Substitutions in a minibinder for a cytochrome c family protein

The starting design is a 93-residue minibinder that lays its third helix against a mono/diheme cytochrome c family protein from Alphaproteobacteria.

Target: MRLALALALVAGPALGEGLLPYEDAERVAEGRALYAENCASCHGADLEGEPDWQTPDAEGYLPAPPHDETGHTWHHPDPLLVRIVTEGTEAIVGGDYRSTMIGFGDILSEEEILNVLAYIKSTWPDEIRKMHDEMNARASGG

Starting binder: MTAEEYEAALDRFERRLDEAQARFRRSMDPEAAFRELEELERELDELERIGREDLGLGEPAAIPGSPALRGKVLWNRRQYGLFLAAAEMQRQQ

Predicted starting complex, target first:
Amino acid sequence: MRLALALALVAGPALGEGLLPYEDAERVAEGRALYAENCASCHGADLEGEPDWQTPDAEGYLPAPPHDETGHTWHHPDPLLVRIVTEGTEAIVGGDYRSTMIGFGDILSEEEILNVLAYIKSTWPDEIRKMHDEMNARASGG
Amino acid sequence: MTAEEYEAALDRFERRLDEAQARFRRSMDPEAAFRELEELERELDELERIGREDLGLGEPAAIPGSPALRGKVLWNRRQYGLFLAAAEMQRQQ
């Protein structure tokens, strides 16, 4: 006797339990400063991206996309977002794909990358954050 | 082909590319989307070659309409590549 009932209550992550500490005011404030220093020159001080960001520039590179709700950042789960910032898009997409979005893994610590992404997510409308949280819950198992 | 036929070919290509994007939004299957995009990219490569070599239009960046179409293809390569990476990360957990 004794099947301890291993109810694998696989508790999915609690709502809002992704990797990004977007409700931590101190980490969001650090992320804002890091964004201004490292990201805003391409992605915009207001996260708006560059003009015509879906048309290649004269060198054949896509301009920087928005990080606000009009872009596609919130379409990706947190582990991928961390990897994009750490490695850059060229490394992830592979093949002969070229991109000016460099990896920041040698420039920012993992904690600093999480803070930047937390800042970005903190600026999104509530509905967008909810949709992103739902997507994170599905990506982590659920 | 004539310049008019070439412009029509670019228009047809754009419609096919937009429909492929719509299929991906419905299916959320990045492997299928990537395979479809590879074929579309080969078609765009050929259209750009025709414009450059057969019609004398110069580099693809100078061909009317081609930079926007190349942009859509490049954007889709980026997005499908990122979704493929997410799917692979999920399978490794």
């Amino acid at each position: 006797m004794r099947l301890a009932l291993a109810l694998a209550l696989v508790a999915g992550p609690a709502l809002g339990e992704g990797l990004l500490p977007y409700e931590d005011a101190e980490r969001v404030a650090e992320g804002r400063a890091l964004y201004a220093e490292n990201c805003a020159s391409c992605h915009g001080a207001d996260l708006e991206g560059e003009p015509d960001w879906q048309t290649p520039d004269a060198e054949g590179y896509l301009p920087a996309p928005p990080h606000d709700e009009t872009g596609h950042t919130w379409h990706h789960p947190d582990p991928l977002l961390v990897r994009i910032v750490t490695e850059g898009t060229e490394a992830i997409v592979g093949g002969d794909y070229r991109s000016t979005m460099i990896g920041f893994g040698d420039i920012l610590s993992e904690e600093e990358i999480l803070n930047v992404l937390a800042y970005i997510k903190s600026t999104w409308p509530d509905e967008i954050r909810k949709m992103h949280d739902e997507m994170n819950a599905r990506a982590s198992g659920g | 082909m004539t310049a008019e036929e070439y412009e029509a070919a670019l228009d047809r290509f754009e419609r096919r590319l937009d429909e492929a994007q719509a299929r991906f939004r419905r299916s959320m299957d990045p492997e299928a989307a990537f395979r479809e995009l590879e074929e579309l990219e080969r078609e765009l490569d050929e259209l750009e070659r025709i414009g450059r070599e057969d019609l004398g239009l110069g580099e693809p960046a100078a061909i009317p309409g081609s930079p926007a179409l190349r942009g859509k293809v490049l954007w889709n390569r980026r997005q499908y590549g990122l979704f493929l990476a997410a799917a692979e990360m999920q399978r490794q957990q």

Early in that helix, binder Leu74, Trp75, Arg77 and Arg78 meet the target loops carrying Trp53, Pro56, Leu62 and Tyr97. Farther along, binder Leu82 rests on target His76, Ile84 and Ile92, and binder Met89 on target Pro79, Leu80 and Arg83. All structures and changes in binding here come from computation, not measurement. Substituted residues always belong to the binder, and each mutant is compared with the parent sequence, the best design so far.

1. Problem: Suppose proline stands in place of Arg77 and leucine in place of Phe83. Arg77 forms a salt bridge with target Asp96 and touches target Tyr97, while Phe83 touches target His76. Would this be a poorer binder? Solution: Yes, a far poorer one is predicted, with no reliable placement on the target. Proline may disrupt the third helix, though the lost aromatic ring could also matter.

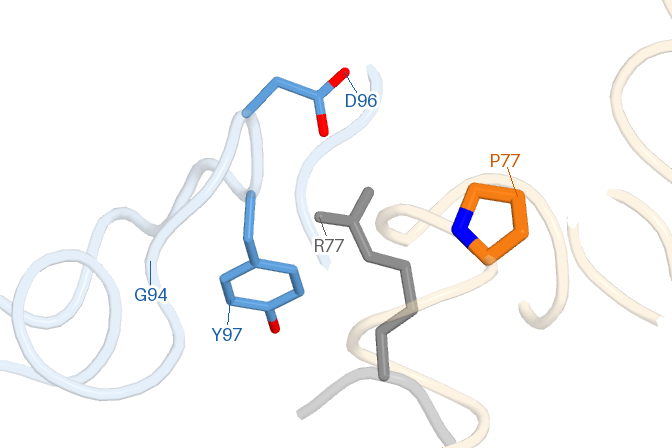
Proline (orange) in place of Arg77 (gray), overlaid on the parent's pose, with target Gly94, Asp96 and Tyr97 in blue. In every panel, a dashed line is a polar contact in that particular model; the text follows the consensus of the predictions, so the two can differ.

2. Problem: Arg78 lies against target Thr89 and Tyr97. Is the interaction likely to be reinforced by glutamate in its place? Solution: Yes, it is predicted to be reinforced, and this mutant becomes the parent sequence. Glu78 keeps contact with target Tyr97 and adds a hydrogen bond to it, while binder Gln79 gains contact with target His72. A carboxylate readily accepts a hydrogen bond from a tyrosine hydroxyl, which may explain the gain.

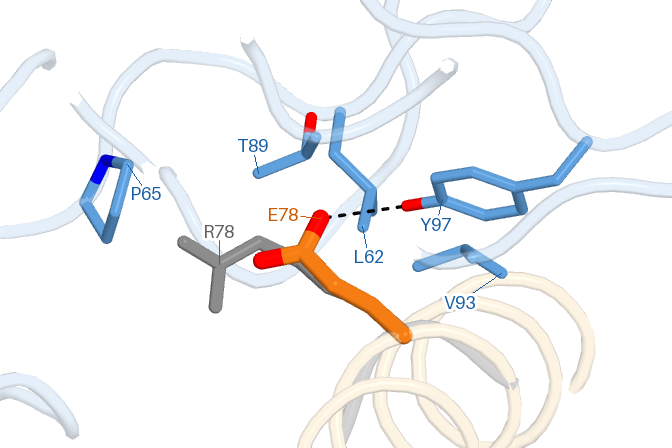
Glutamate in place of Arg78, with target Leu62, Pro65, Thr89, Val93 and Tyr97.

3. Problem: Gln92, at the end of the third helix, has no lasting contact with the target. Does arginine in its place make the association less stable? Solution: No, computed stability is about the same. Arginine finds no steady partner either, and it is not kept.

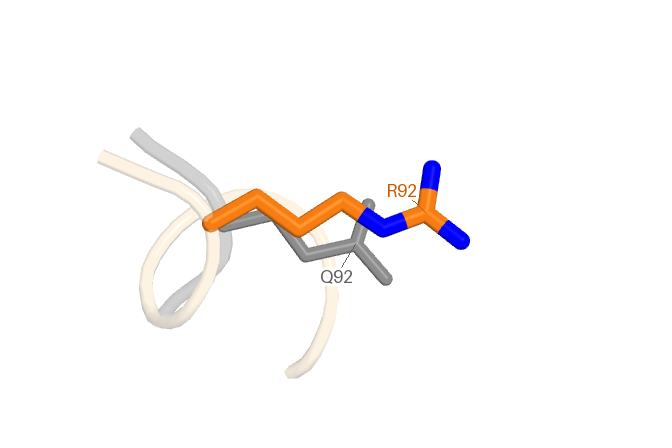
Arginine in place of Gln92, with no target residue close enough to draw.

4. Problem: Ala22 in the first helix and Pro30 in the second both lack steady target contacts. If we put glutamate in place of Ala22 and alanine in place of Pro30, do we lose affinity? Solution: No, predicted affinity is roughly kept. Neither new side chain engages the target, and the parent sequence stays as it is.

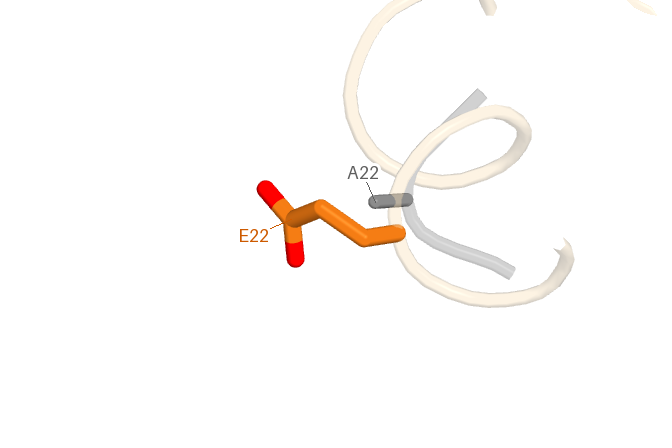
Glutamate in place of Ala22, with no target residue nearby.

5. Problem: Suppose tyrosine stands in place of Leu74, which touches target Pro56 and Leu62, and threonine in place of Phe83, which touches target His76. Would this be a poorer binder? Solution: Yes, far poorer in the prediction. Tyr74 touches target Leu62 and Tyr97 but leaves Pro56, and Thr83 has no steady partner. Binder Trp75 also loses its hold on target Trp53 and Gln54. Either the bulkier ring or the shorter threonine could be responsible.

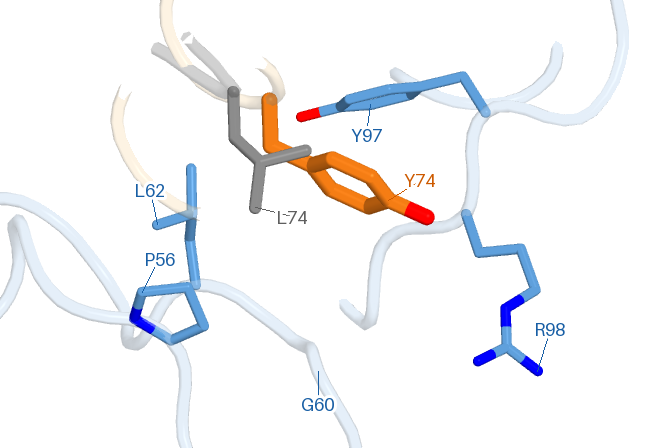
Tyrosine in place of Leu74, with target Pro56, Gly60, Leu62, Tyr97 and Arg98.

6. Problem: Glu78 hydrogen-bonds to target Tyr97, and Phe83 leans on target His76. Is the interaction likely to be reinforced by leucine in place of Glu78 and glutamate in place of Phe83? Solution: No, it is predicted to be severely undermined, and no convincing complex emerges. Leucine cannot make the side-chain hydrogen bond, and glutamate may be a poor substitute for aromatic packing.

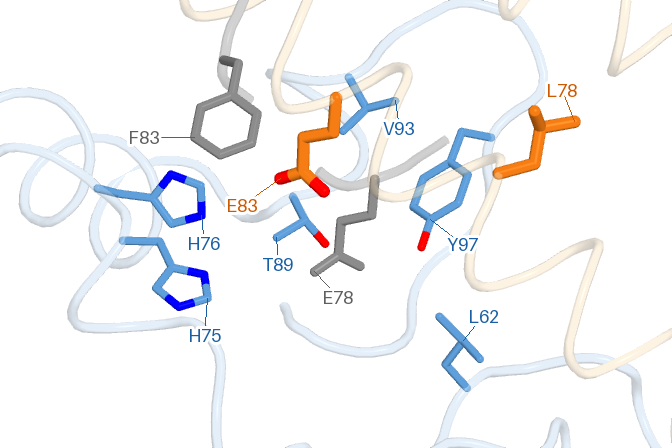
Leucine in place of Glu78 and glutamate in place of Phe83, overlaid on the parent's pose near target His75, His76 and Tyr97.

7. Problem: Gln90 hydrogen-bonds to the backbone of target Ala139, and Glu78 to target Tyr97. Does tyrosine in place of Gln90, with leucine in place of Glu78, make the association less stable? Solution: Yes, modelled stability falls steeply, and the binder's position becomes uncertain. Removing polar anchors from separate parts of the helix is a plausible cause.

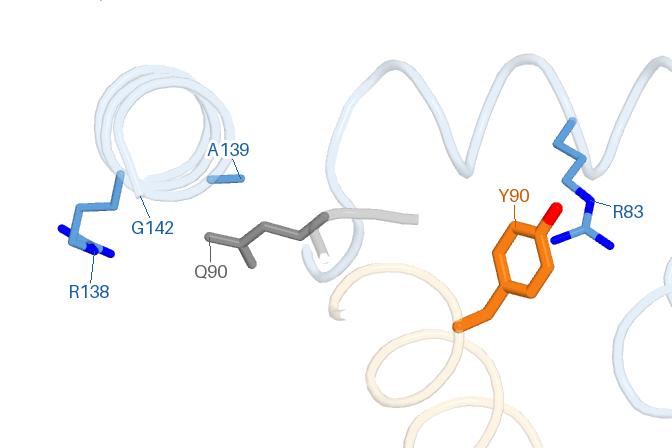
Tyrosine in place of Gln90, overlaid on the parent's pose near target Arg83, Arg138 and Ala139.

8. Problem: Leu82 nestles among target His76, Ile84, Ile92 and Val93, and Ala86 touches target Pro77. If we put isoleucine in place of Leu82 and phenylalanine in place of Ala86, do we lose affinity? Solution: Yes, predicted affinity falls. Ile82 touches only target Leu80 and Ile84, while Phe86 meets target Pro77 and Leu80. Binder Trp75 and Gln79 lose hydrogen bonds, suggesting that the altered branching or added bulk shifts the helix.

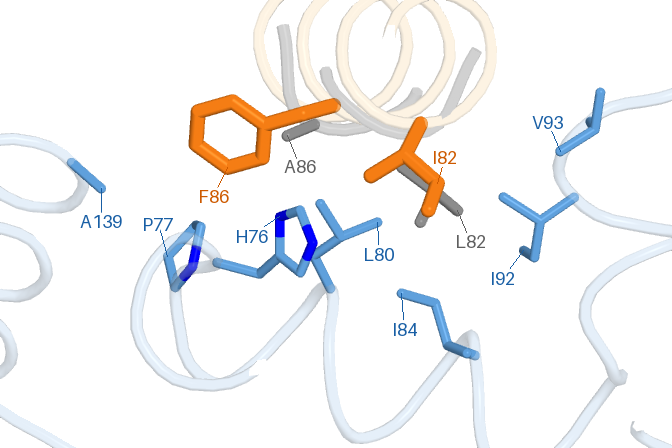
Isoleucine in place of Leu82 and phenylalanine in place of Ala86, near target His76, Pro77, Leu80 and Ile84.

9. Problem: Suppose proline stands in place of Leu74, which touches target Pro56 and Leu62, and isoleucine in place of Met89, which spans target Pro79, Leu80 and Arg83. Would this be a poorer binder? Solution: Yes, a much poorer one is expected, with no dependable bound arrangement. Proline may distort the helix, but its effect cannot be separated from isoleucine's.

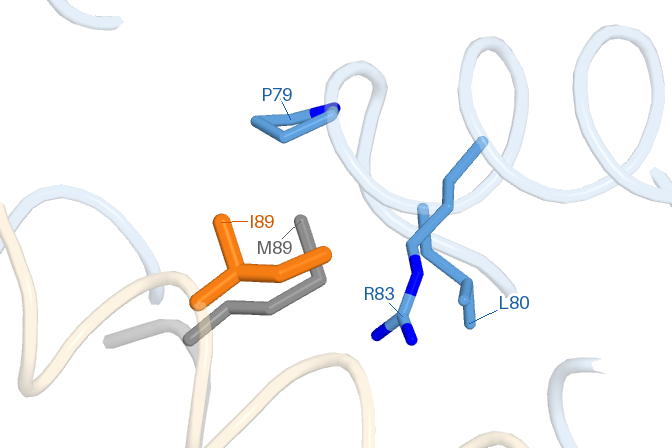
Isoleucine in place of Met89, with target Pro79, Leu80 and Arg83.

10. Problem: Is the interaction likely to be reinforced by phenylalanine in place of Glu78, the hydrogen-bond partner of target Tyr97? Solution: No, it is predicted to be undermined. The ring touches target Thr89 and Tyr97 without that bond. Binder Leu82 loses target Val93, and binder Ala86 loses target Pro77. As with the original arginine, packing alone seems to offer less than glutamate's polar contact.

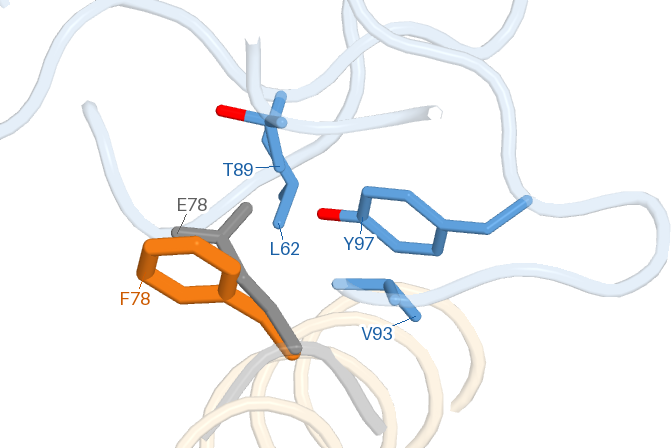
Phenylalanine in place of Glu78, with target Leu62, Thr89, Val93 and Tyr97.

11. Problem: Arg77 engages target Asp96 and Tyr97, and Met89 covers target Pro79, Leu80 and Arg83. Does proline in place of Arg77, with tyrosine in place of Met89, make the association less stable? Solution: Yes, it is computed to be far less stable, and the binder cannot be placed with confidence. Proline within the binding helix is again a suspect, since it cannot donate a backbone hydrogen bond.

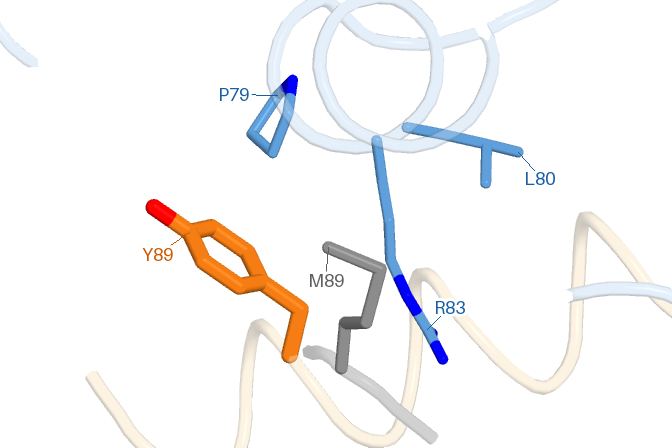
Tyrosine in place of Met89, with target Pro79, Leu80 and Arg83.

12. Problem: If we put only tyrosine in place of Met89, over target Pro79, Leu80 and Arg83, do we lose affinity? Solution: Yes, predicted affinity falls. Tyr89 retains only target Pro79, so a rigid ring seems to fit less well than flexible methionine. The milder loss suggests that proline adds to the damage in the previous mutant.

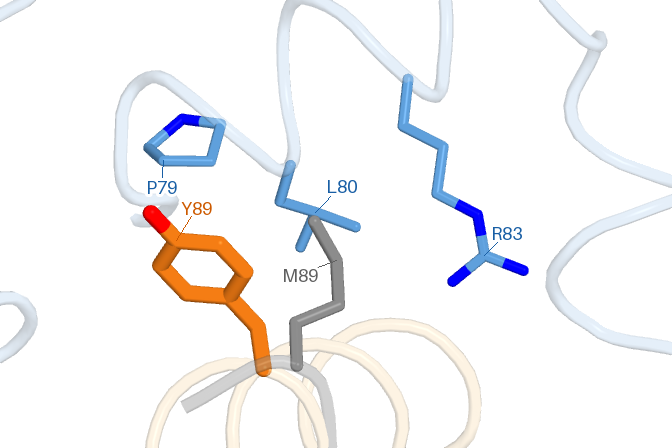
Target Pro79, Leu80 and Arg83 around tyrosine in place of binder Met89.

13. Problem: Suppose serine stands in place of Met89, on that same patch, and tyrosine in place of Gln90, which bonds to the backbone of target Ala139. Would this be a poorer binder? Solution: Yes, a poorer one is predicted. Ser89 only grazes target Arg83, and Tyr90 touches target Pro79 and Ala139 without the hydrogen bond. Binder Trp75, Gln79 and Phe83 also lose contacts. Serine is probably too short for the patch, though either substitution may contribute.

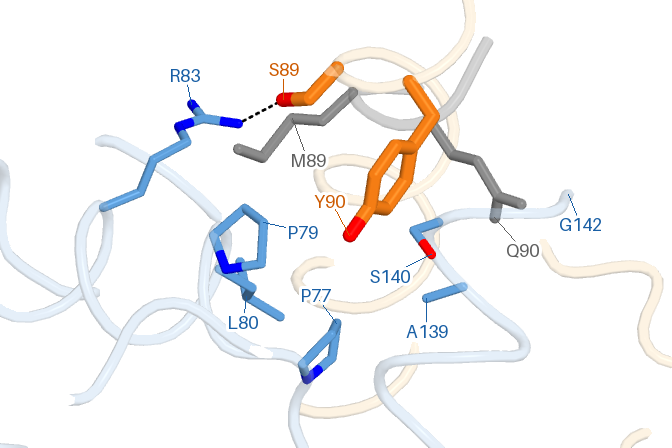
Tyrosine in place of Gln90 and serine in place of Met89, near target Pro79, Leu80, Arg83 and Ala139.

14. Problem: Pro30 and Glu41, both in the second helix, make no steady target contact. Is the interaction likely to be reinforced by alanine in place of Pro30 and arginine in place of Glu41? Solution: Yes, it is predicted to be greatly reinforced, and this mutant becomes the parent sequence. Neither new residue holds the target, so their own contacts do not explain the gain. However, binder Arg25 in the first helix now meets target His75 and Met135 and makes a backbone hydrogen bond with target Arg138, while binder Trp75 and Gln79 give up some contacts. The pair may alter how the helices sit.

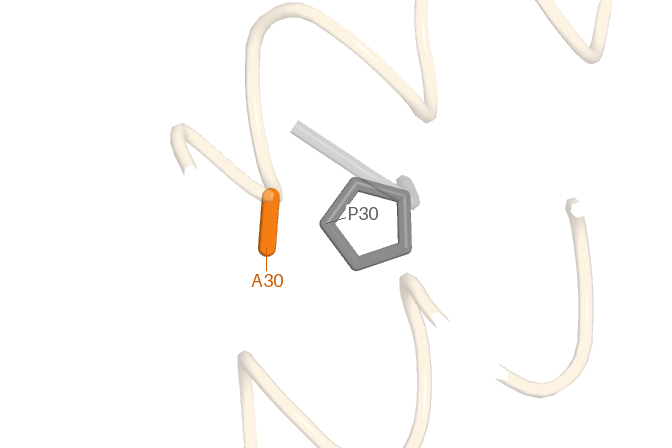
Alanine in place of Pro30, with the earlier binder overlaid on the new pose and no target residue nearby.

15. Problem: Ala86 rests on target Pro77. Does methionine in its place make the association less stable? Solution: Yes, predicted stability drops sharply. Met86 still touches target Pro77, but binder Arg25 loses target His75, Met135 and Arg138. The longer side chain may keep the first helix from settling against the target.

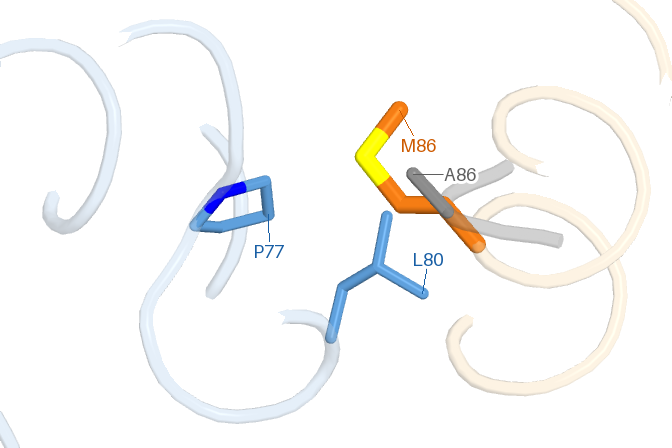
Methionine in place of Ala86, with target Pro77 and Leu80.

16. Problem: Arg26 in the first helix makes a backbone hydrogen bond with target Arg138, and Glu78 bonds to target Tyr97. If we put glutamate in place of Arg26 and leucine in place of Glu78, do we lose affinity? Solution: Yes, computed affinity falls greatly, leaving no trustworthy picture of the complex. Every mutant with Leu78 so far fares badly, consistent with a useful hydrogen bond being lost, but each carries another substitution.

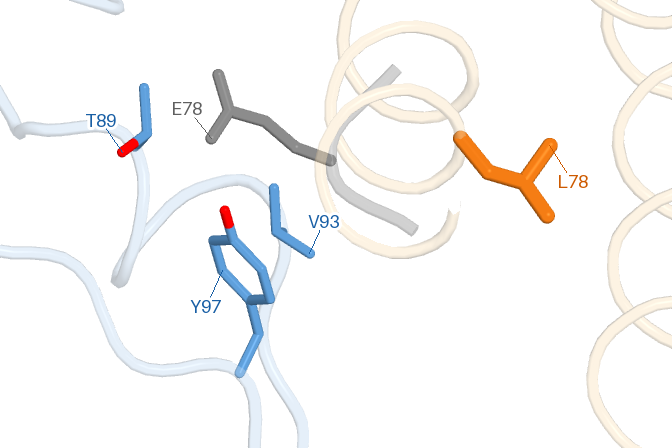
Leucine in place of Glu78, overlaid on the parent's pose near target Thr89, Val93 and Tyr97.

17. Problem: Suppose glutamate stands in place of Arg26, the partner of target Arg138, and tyrosine in place of Arg77, which now touches only target Tyr97. Would this be a poorer binder? Solution: Yes, far poorer as modelled. Tyr77 meets target Val93 and Tyr97, and binder Arg41 gains a salt bridge with target Asp96, but binder Glu26 and Arg25 let go of the target. Losing the first helix's contacts probably outweighs the additions.

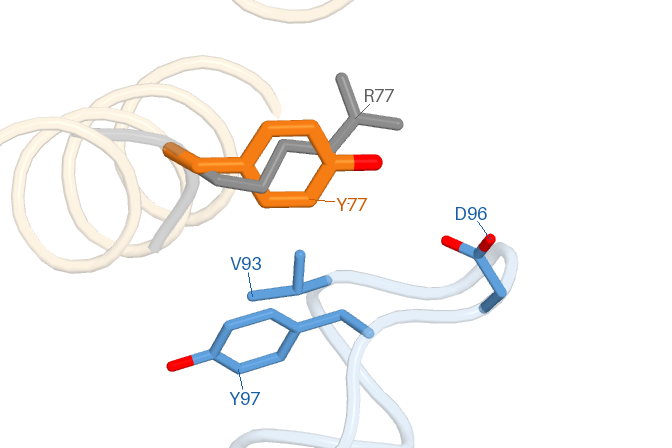
Tyrosine in place of Arg77, with target Val93, Asp96 and Tyr97.

18. Problem: Phe34 and Arg41 sit in the second helix without lasting target contacts. Is the interaction likely to be reinforced by leucine in place of Phe34 and glutamate in place of Arg41? Solution: No, it is predicted to be heavily undermined. Neither new residue engages the target. Binder Trp75 and Gln79 regain earlier contacts, while binder Arg25 loses its own. This reversal hints that Arg41 supports the newer arrangement, although Leu34 could also disturb the fold.

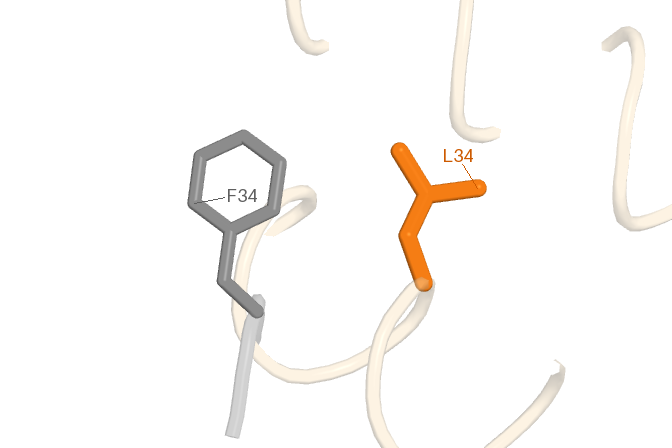
Leucine in place of Phe34, with the earlier binder overlaid on the new pose and no target residue nearby.

19. Problem: Leu74 now touches target Pro56, Leu62 and Tyr97. Does valine in its place make the association less stable? Solution: Yes, much less stable in the prediction. Val74 keeps target Pro56 and Leu62 but misses Tyr97. Binder Trp75, Glu78 and Phe83 gain contacts, yet binder Arg25 again comes away. The shorter side chain may let the binder tilt.

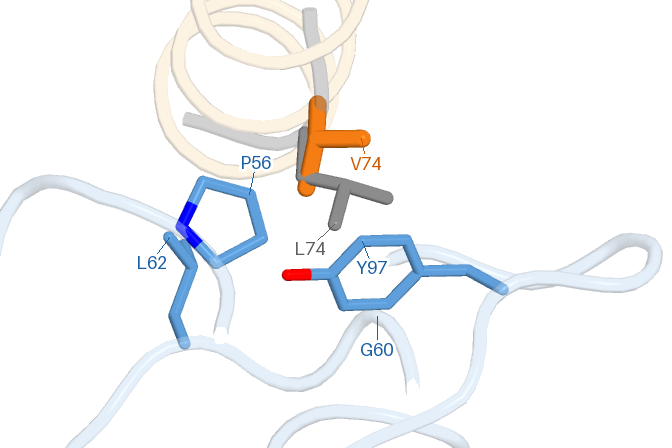
Valine in place of Leu74, with target Pro56, Gly60, Leu62 and Tyr97.

The best design overall is mutant 14, predicted to bind far better than the start, with a confidently modelled interface. It carries alanine in place of Pro30, arginine in place of Glu41 and glutamate in place of Arg78.

Final binder: MTAEEYEAALDRFERRLDEAQARFRRSMDAEAAFRELEELRRELDELERIGREDLGLGEPAAIPGSPALRGKVLWNREQYGLFLAAAEMQRQQ

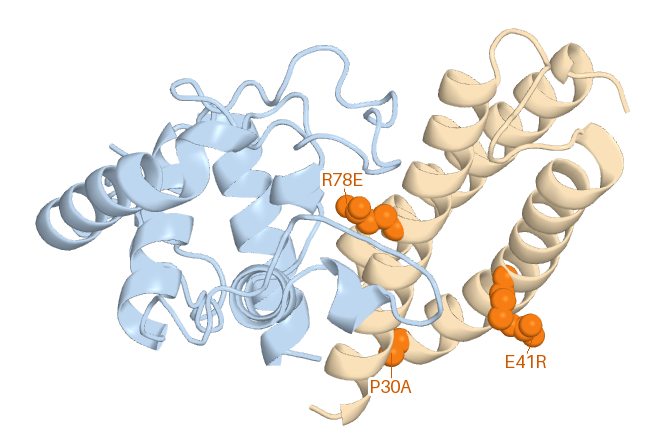
The final complex, with the target pale blue, the binder pale orange and side chains that differ from the start as orange spheres.

Against this target, the predictions favor an unbroken third helix with closely fitted nonpolar side chains. Binder position 74 suits leucine, which reaches target Pro56, Leu62 and Tyr97, and position 89 suits flexible methionine across target Pro79, Leu80 and Arg83. Position 86 does best as a small alanine against target Pro77. Binder Trp75 covers target Trp53, Leu62, Pro65 and His72, and binder Leu82 sits on target His76, Ile84 and Ile92, though neither is tested alone.

Among polar contacts, the clearest predicted preference is glutamate at binder position 78, bonded to target Tyr97. Binder Gln79 and Gln90 add hydrogen bonds to target His72 and the Ala139 backbone. The predictions also favor a second foothold, where binder Arg25, Arg26 and Met28 meet the target surface around His75, Met135 and Arg138. The Arg25 contacts arrive with binder Ala30 and Arg41 together, and every mutant that loses them is predicted to bind far worse.

The predictions argue against valine at binder position 74, phenylalanine at 78, bulk at 86, tyrosine at 89 and, from paired substitutions only, proline in the third helix or replacement of Phe83.